# Substitutions in a minibinder against a bacterial TPR repeat

The starting design was an 81-residue, three-helix minibinder set against a bacterial tetratricopeptide repeat (TPR) target, possibly one domain of a larger protein.

Target sequence: MRDDLEDLFTDGQFKLMDEEFDEAIEIFTKVLEHDHDEGKVYQARAVAYLRKGDKEAAMHDIDKAIECNPQNPRFHYHKGAILFQQEALDEAIESLSRAIDLDPSYASAYMLRGQLYERIGDEESASADLSRAMALRKEQTKASKIVDF

Starting design: MSIIERLEKVAKEVLEVQNQAIEIQADPELEEKVNLAEEVVVAQKAKLIRKGVDEEKDREVVEFFERKLKSLQEKVEELKQ

All structures, and all verdicts on whether a change helped, hurt or preserved binding, came from computation rather than measurement.

Binder helix 1 lay along the target's C-terminal region, around Met134 and Arg137. Helix 2 crossed the target's N-terminal helix and formed salt bridges on either side, while helix 3 covered target Phe14 and Met17. Each candidate was made from the best design so far, called the reference, and compared with it.

## Arg50→Lys

Binder Arg50, in helix 2, only grazed target Asp3 and Glu6. With lysine, predicted binding was essentially unchanged. Lys50 found no lasting partner, suggesting that those glancing contacts mattered little.

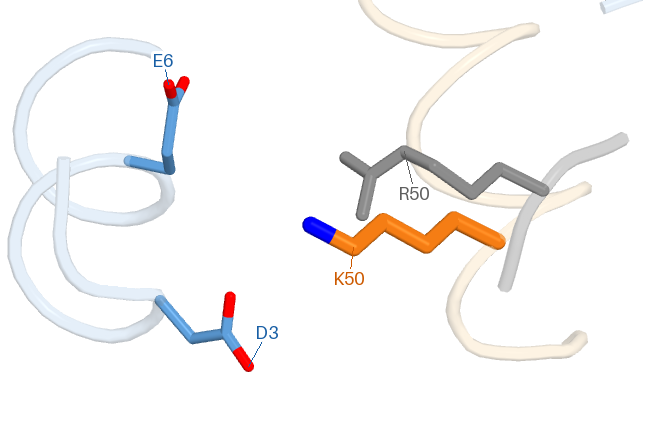
Arg50→Lys near target Asp3 and Glu6, with the old side chain gray, the new one orange and target residues blue. Each close-up shows one of several predicted models, with close polar atoms joined by dashes; the discussion ignores those that don't recur across predictions.

## Glu16→Tyr

In binder helix 1, Glu16 had no persistent contact with the target. The tyrosine candidate ranked about the same. Its ring merely brushed target Ile146, probably burying too little surface to help.

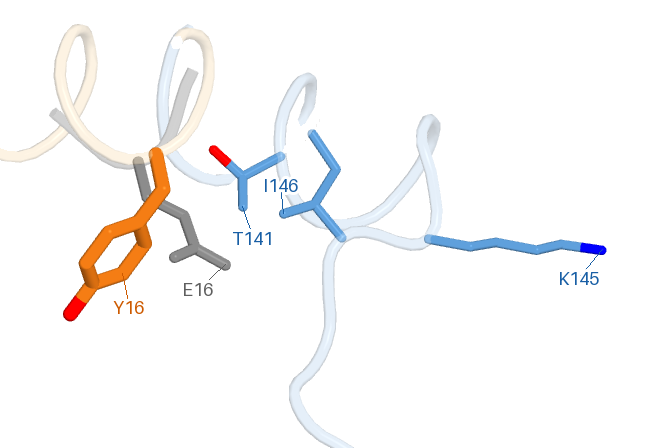
Glu16→Tyr with target Thr141, Lys145 and Ile146.

## Glu23→Ile

Binder Glu23, late in helix 1, lightly touched target Met134. Isoleucine made no appreciable difference in silico. Its contact with that methionine was just as marginal, and the starting design remained the reference.

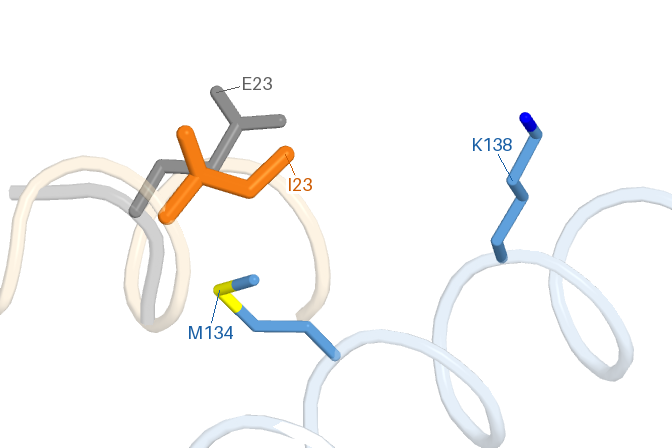
Glu23→Ile beside target Met134 and Lys138.

## Ile22→Val

Binder Ile22, in helix 1, nestled among target Met111, Ala133, Met134 and Arg137. The valine candidate was predicted to bind better and became the reference. Val22 kept the same neighbours, and binder Glu31 gained contact with target Met111. Trimming a carbon may have eased the fit in this largely nonpolar pocket.

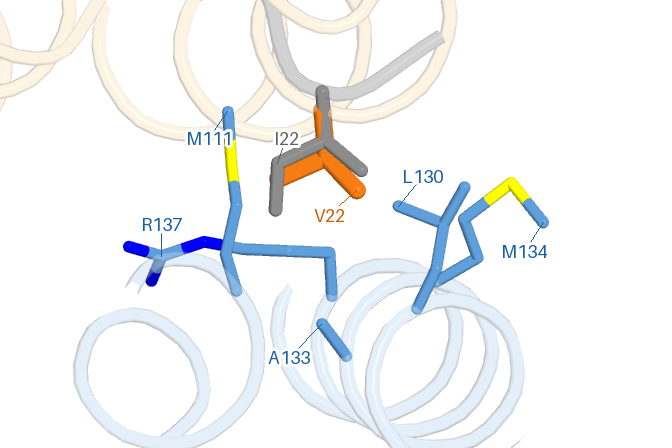
Ile22→Val among target Met111, Leu130, Ala133, Met134 and Arg137.

## Phe64→Ile

In helix 3, binder Phe64 rested against target Phe14, Met17 and Asp18. Isoleucine outperformed it in silico and was carried forward.

Ile64 touched only target Phe14, and the binder shifted. Its Lys12 reached target Thr141 and its Leu15 met target Arg137, although its Glu29 lost a salt bridge to target Arg51. The benefit may have come from this repositioning rather than from local packing.

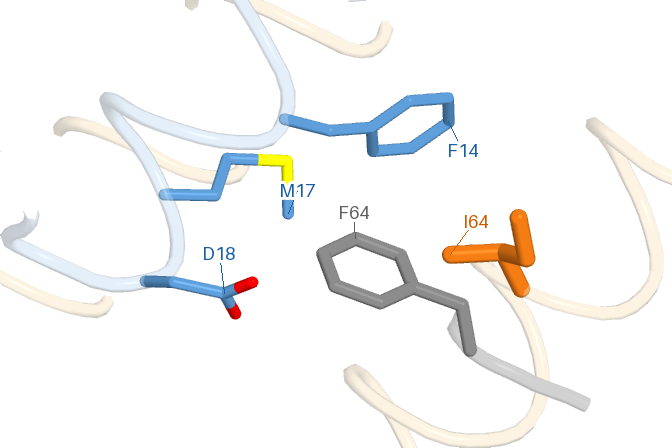
Phe64→Ile against target Phe14, Met17 and Asp18.

## Leu15→His + Ile64→Leu

Binder Leu15, in helix 1, leaned on target Arg137 and Gln140, and binder Ile64 on target Phe14. This candidate ranked far worse and was dropped.

Leu64 still met target Phe14, but His15 only skimmed target Thr141 and Ser144, and binder Lys12 and Asn19 lost hydrogen bonds. A loosened helix 1 was a plausible cause, though neither substitution was tested alone.

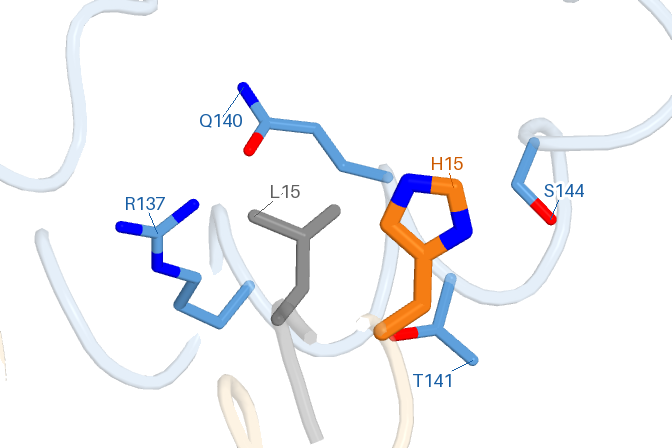
Leu15→His with target Arg137, Gln140, Thr141 and Ser144.

## Asp27→Pro

Binder Asp27 sat in the loop after helix 1, without a regular target partner. Proline was predicted to weaken binding and was not kept. It too stayed clear of the target, but binder Leu15 and Gln18 lost interactions with target Arg137. Proline's restricted backbone may have disturbed the preceding helix.

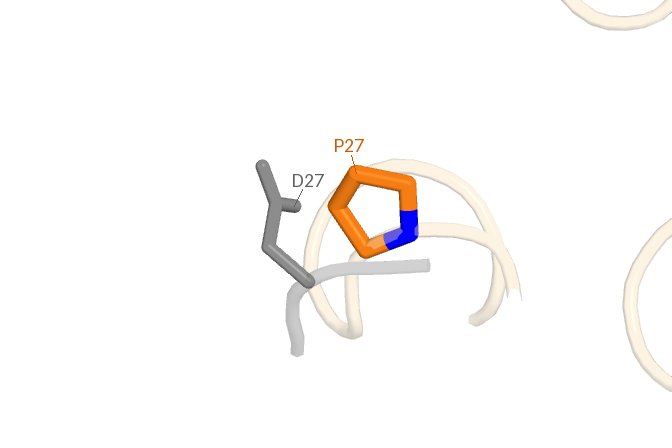
Asp27→Pro, with no target residue close enough to draw.

## Glu8→Asp

Binder Glu8, early in helix 1, did not engage the target. Shortening it left the ranking about level. Asp8 kept the charge and likewise made no sustained contact.

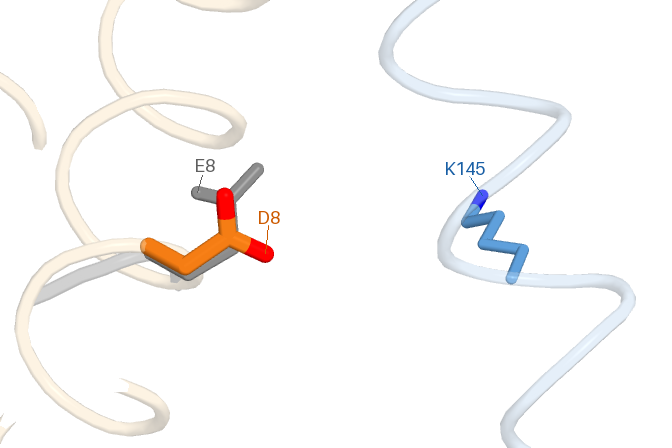
Glu8→Asp with target Lys145.

## Asn19→Leu + Gln25→Asn

Binder Asn19, in helix 1, touched target Met134 and Arg137 and hydrogen-bonded to the methionine's backbone. Binder Gln25, in the following loop, had no stable partner. Predicted binding was improved, and this candidate became the reference.

In a shifted pose, Leu19 lay against target Arg137, Lys138 and Thr141. Asn25 touched target Leu130 and hydrogen-bonded to target Gln115 and Glu118, while binder Glu16 gained a salt bridge to target Lys145. The hydrocarbon stems of arginine and lysine can suit leucine, and the shorter amide may have anchored the loop, but the contributions could not be separated.

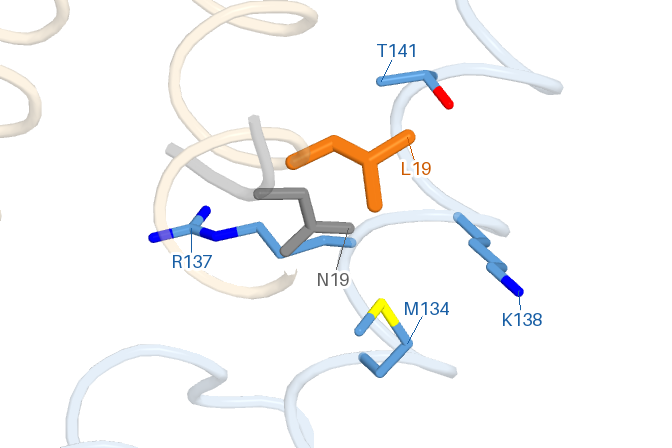
Asn19→Leu among target Met134, Arg137, Lys138 and Thr141.

## Gln18→His + Arg50→Tyr

Binder Gln18, in helix 1, contacted target Arg137 and hydrogen-bonded to target Gln140. Binder Arg50 now touched target Asp3 and paired with target Asp7. The candidate underperformed badly in silico and was set aside.

His18 met target Ala107, Ser108 and Arg137, whereas Tyr50 disengaged. The binder moved, and its Asn25 lost the hydrogen bond to target Gln115. Either the missing positive charge or the ring's new placement at position 18 could have been responsible.

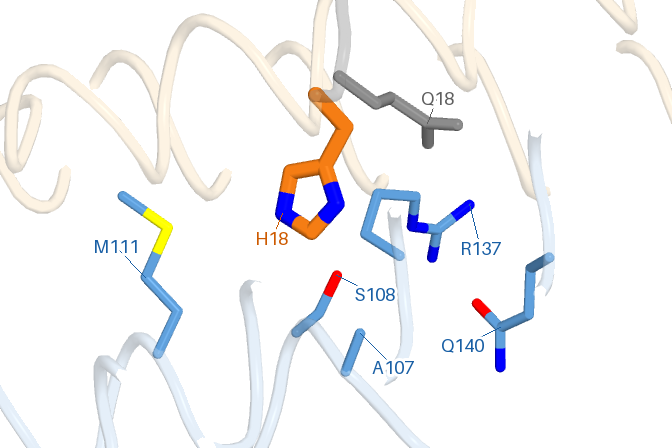
Gln18→His with target Ala107, Ser108, Met111, Arg137 and Gln140.

## Leu19→Asn + Val22→Glu

Binder Leu19 lay on target Arg137, Lys138 and Thr141, and binder Val22 on target Met111, Ala133 and Met134. Predicted binding was sharply reduced, so the reference stood.

The pose changed, with Asn19 hydrogen-bonding to target Thr141. Glu22 formed a salt bridge with target Arg137 but lacked valine's contacts with target Ala133 and Met134. A charge in this greasy pocket was probably costly, though reverting position 19 may also have contributed.

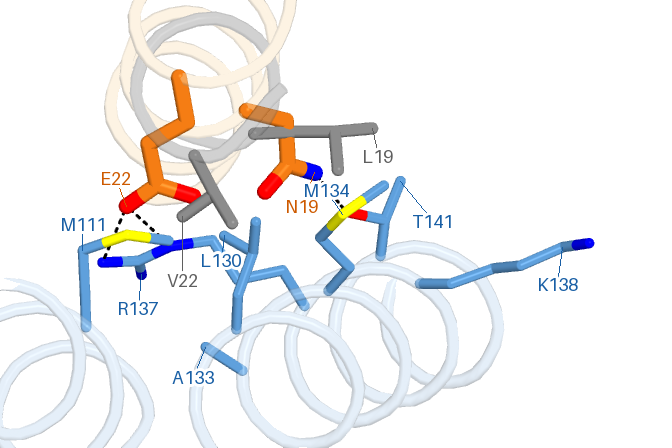
Leu19→Asn + Val22→Glu near target Met111, Ala133, Met134, Arg137 and Thr141.

## Phe65→Leu

Binder Phe65, in helix 3, covered target Phe14 and Met17. Leucine ranked alongside the reference without replacing it. It retained only the Phe14 contact, so the aromatic ring appeared dispensable.

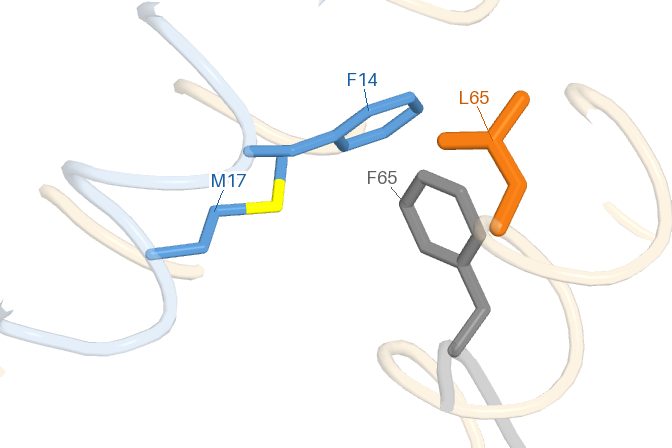
Phe65→Leu against target Phe14 and Met17.

## Leu36→Trp

Binder Leu36, in helix 2, fitted against target Leu16 and Met17. The tryptophan candidate was predicted to bind far worse and was discarded. Trp36 additionally reached target Gln13 and Ala44, but binder Glu39 lost its hydrogen bond to that glutamine, and helix 1 lost contacts with target Gln140. The bulky ring probably crowded a site that leucine already filled.

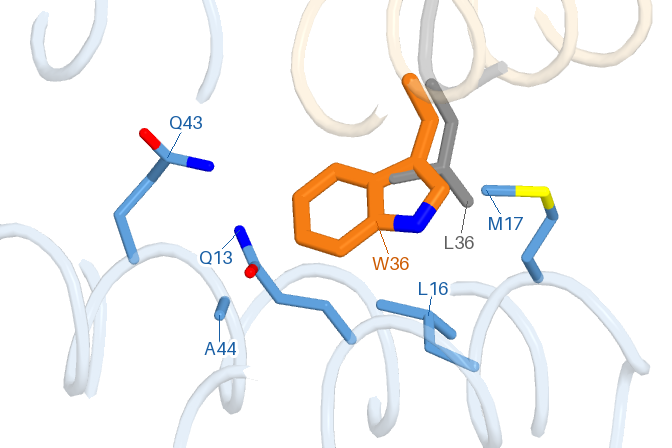
Leu36→Trp among target Gln13, Leu16, Met17, Gln43 and Ala44.

## Leu15→Gln

In this reference, binder Leu15 rested on target Gln140. Glutamine performed comparably in silico and was not adopted. It kept that contact and added a hydrogen bond to target Ser144, suggesting that this position could accept a flexible polar side chain.

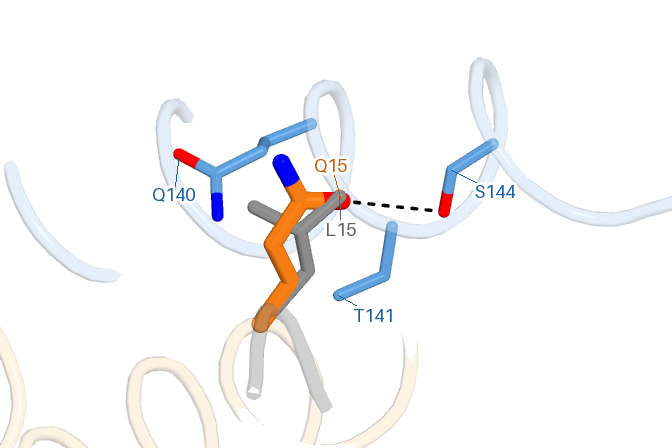
Leu15→Gln beside target Gln140, Thr141 and Ser144.

## Asn35→Asp

Binder Asn35, in helix 2, hydrogen-bonded to target Ser108 and Arg137. Predicted binding held steady with aspartate, and asparagine stayed. Asp35 kept the serine bond and formed a salt bridge with the arginine. The cost of desolvating a charge, or contacts lost along helix 1, may have cancelled any gain.

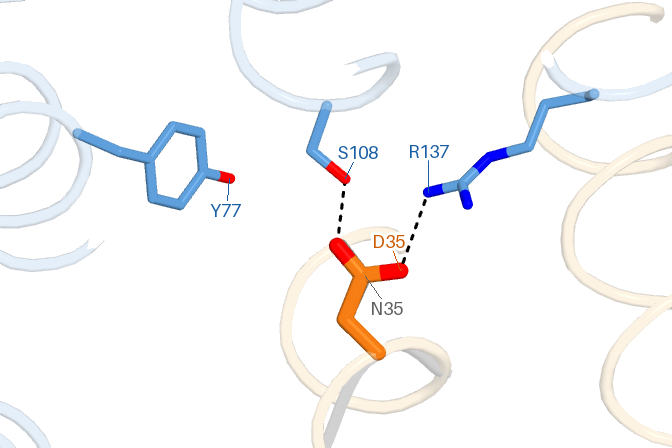
Asn35→Asp with target Tyr77, Ser108 and Arg137.

## Glu8→Asp, revisited

Binder Glu8 still lacked a target partner when this substitution recurred in the newer reference. Again the ranking hardly moved, consistent with Asp8 remaining outside the interface.

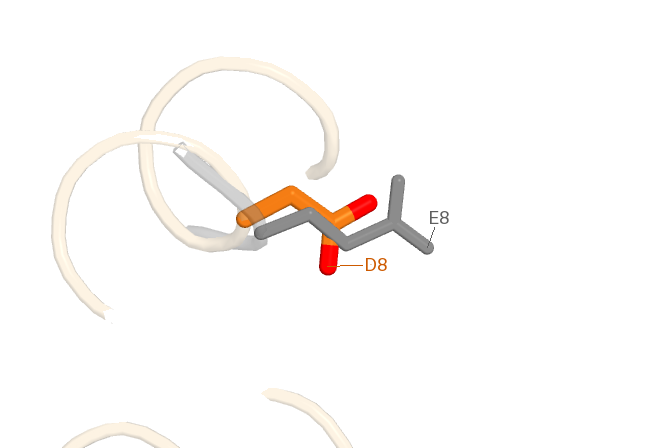
Glu8→Asp, with no target residue near enough to show.

## Glu23→Leu

Binder Glu23 by now sat against target Met134. The leucine candidate ranked worse and was rejected. Leu23 made no lasting contact, and helix 1 lost interactions with target Gln140 and Thr141. Isoleucine had been neutral here when the contact was marginal, so the position may have mattered more once the binder had shifted.

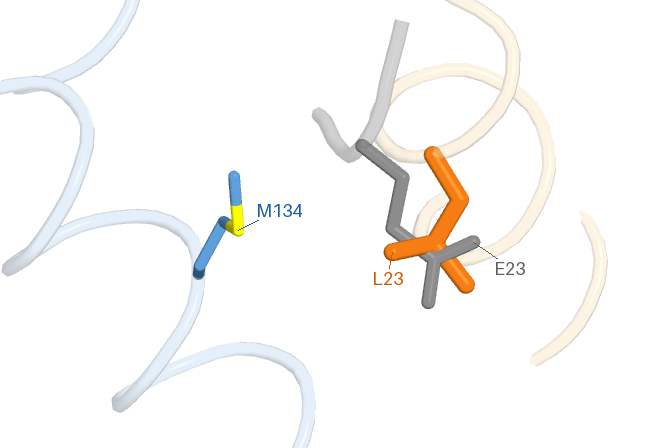
Glu23→Leu beside target Met134.

## The resulting design

The best design carried Asn19→Leu + Ile22→Val + Gln25→Asn + Phe64→Ile. It ranked far better than the start, and its interface was predicted with confidence.

Final design: MSIIERLEKVAKEVLEVQLQAVEINADPELEEKVNLAEEVVVAQKAKLIRKGVDEEKDREVVEIFERKLKSLQEKVEELKQ

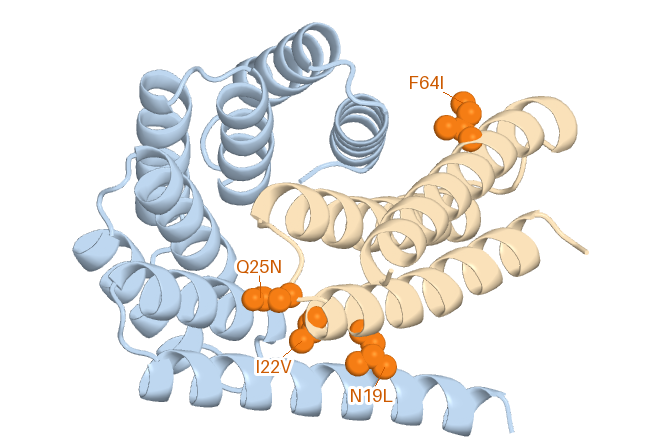
The final complex, with the target pale blue, the binder pale orange and side chains that differ from the start as orange spheres.

## What this target wants from a binder

Along binder helix 1 and its loop, the predictions favored a compact nonpolar valine at position 22, facing target Met111, Ala133 and Met134. They also favored, as a pair, leucine at 19 against target Arg137, Lys138 and Thr141, and asparagine at 25 bonding to target Gln115 and Glu118.

On the target patch of Phe14, Leu16 and Met17, moderately sized hydrophobic residues were preferred: leucine over tryptophan at binder position 36, and isoleucine over phenylalanine at 64. Position 65 accepted phenylalanine or leucine. Binder Val40 completed this patch, and binder Lys12, Glu39 and Lys47 met opposite charges, although none of these was varied.

The predictions argued against bulk at binder position 36, proline at 27 and leucine at 23. Glutamate at 22, histidine at 15 or 18, tyrosine at 50 and leucine at 64 were suspect, but appeared only in pairs. Overall, the modelled interface rewarded a good fit more reliably than a larger side chain or an added salt bridge.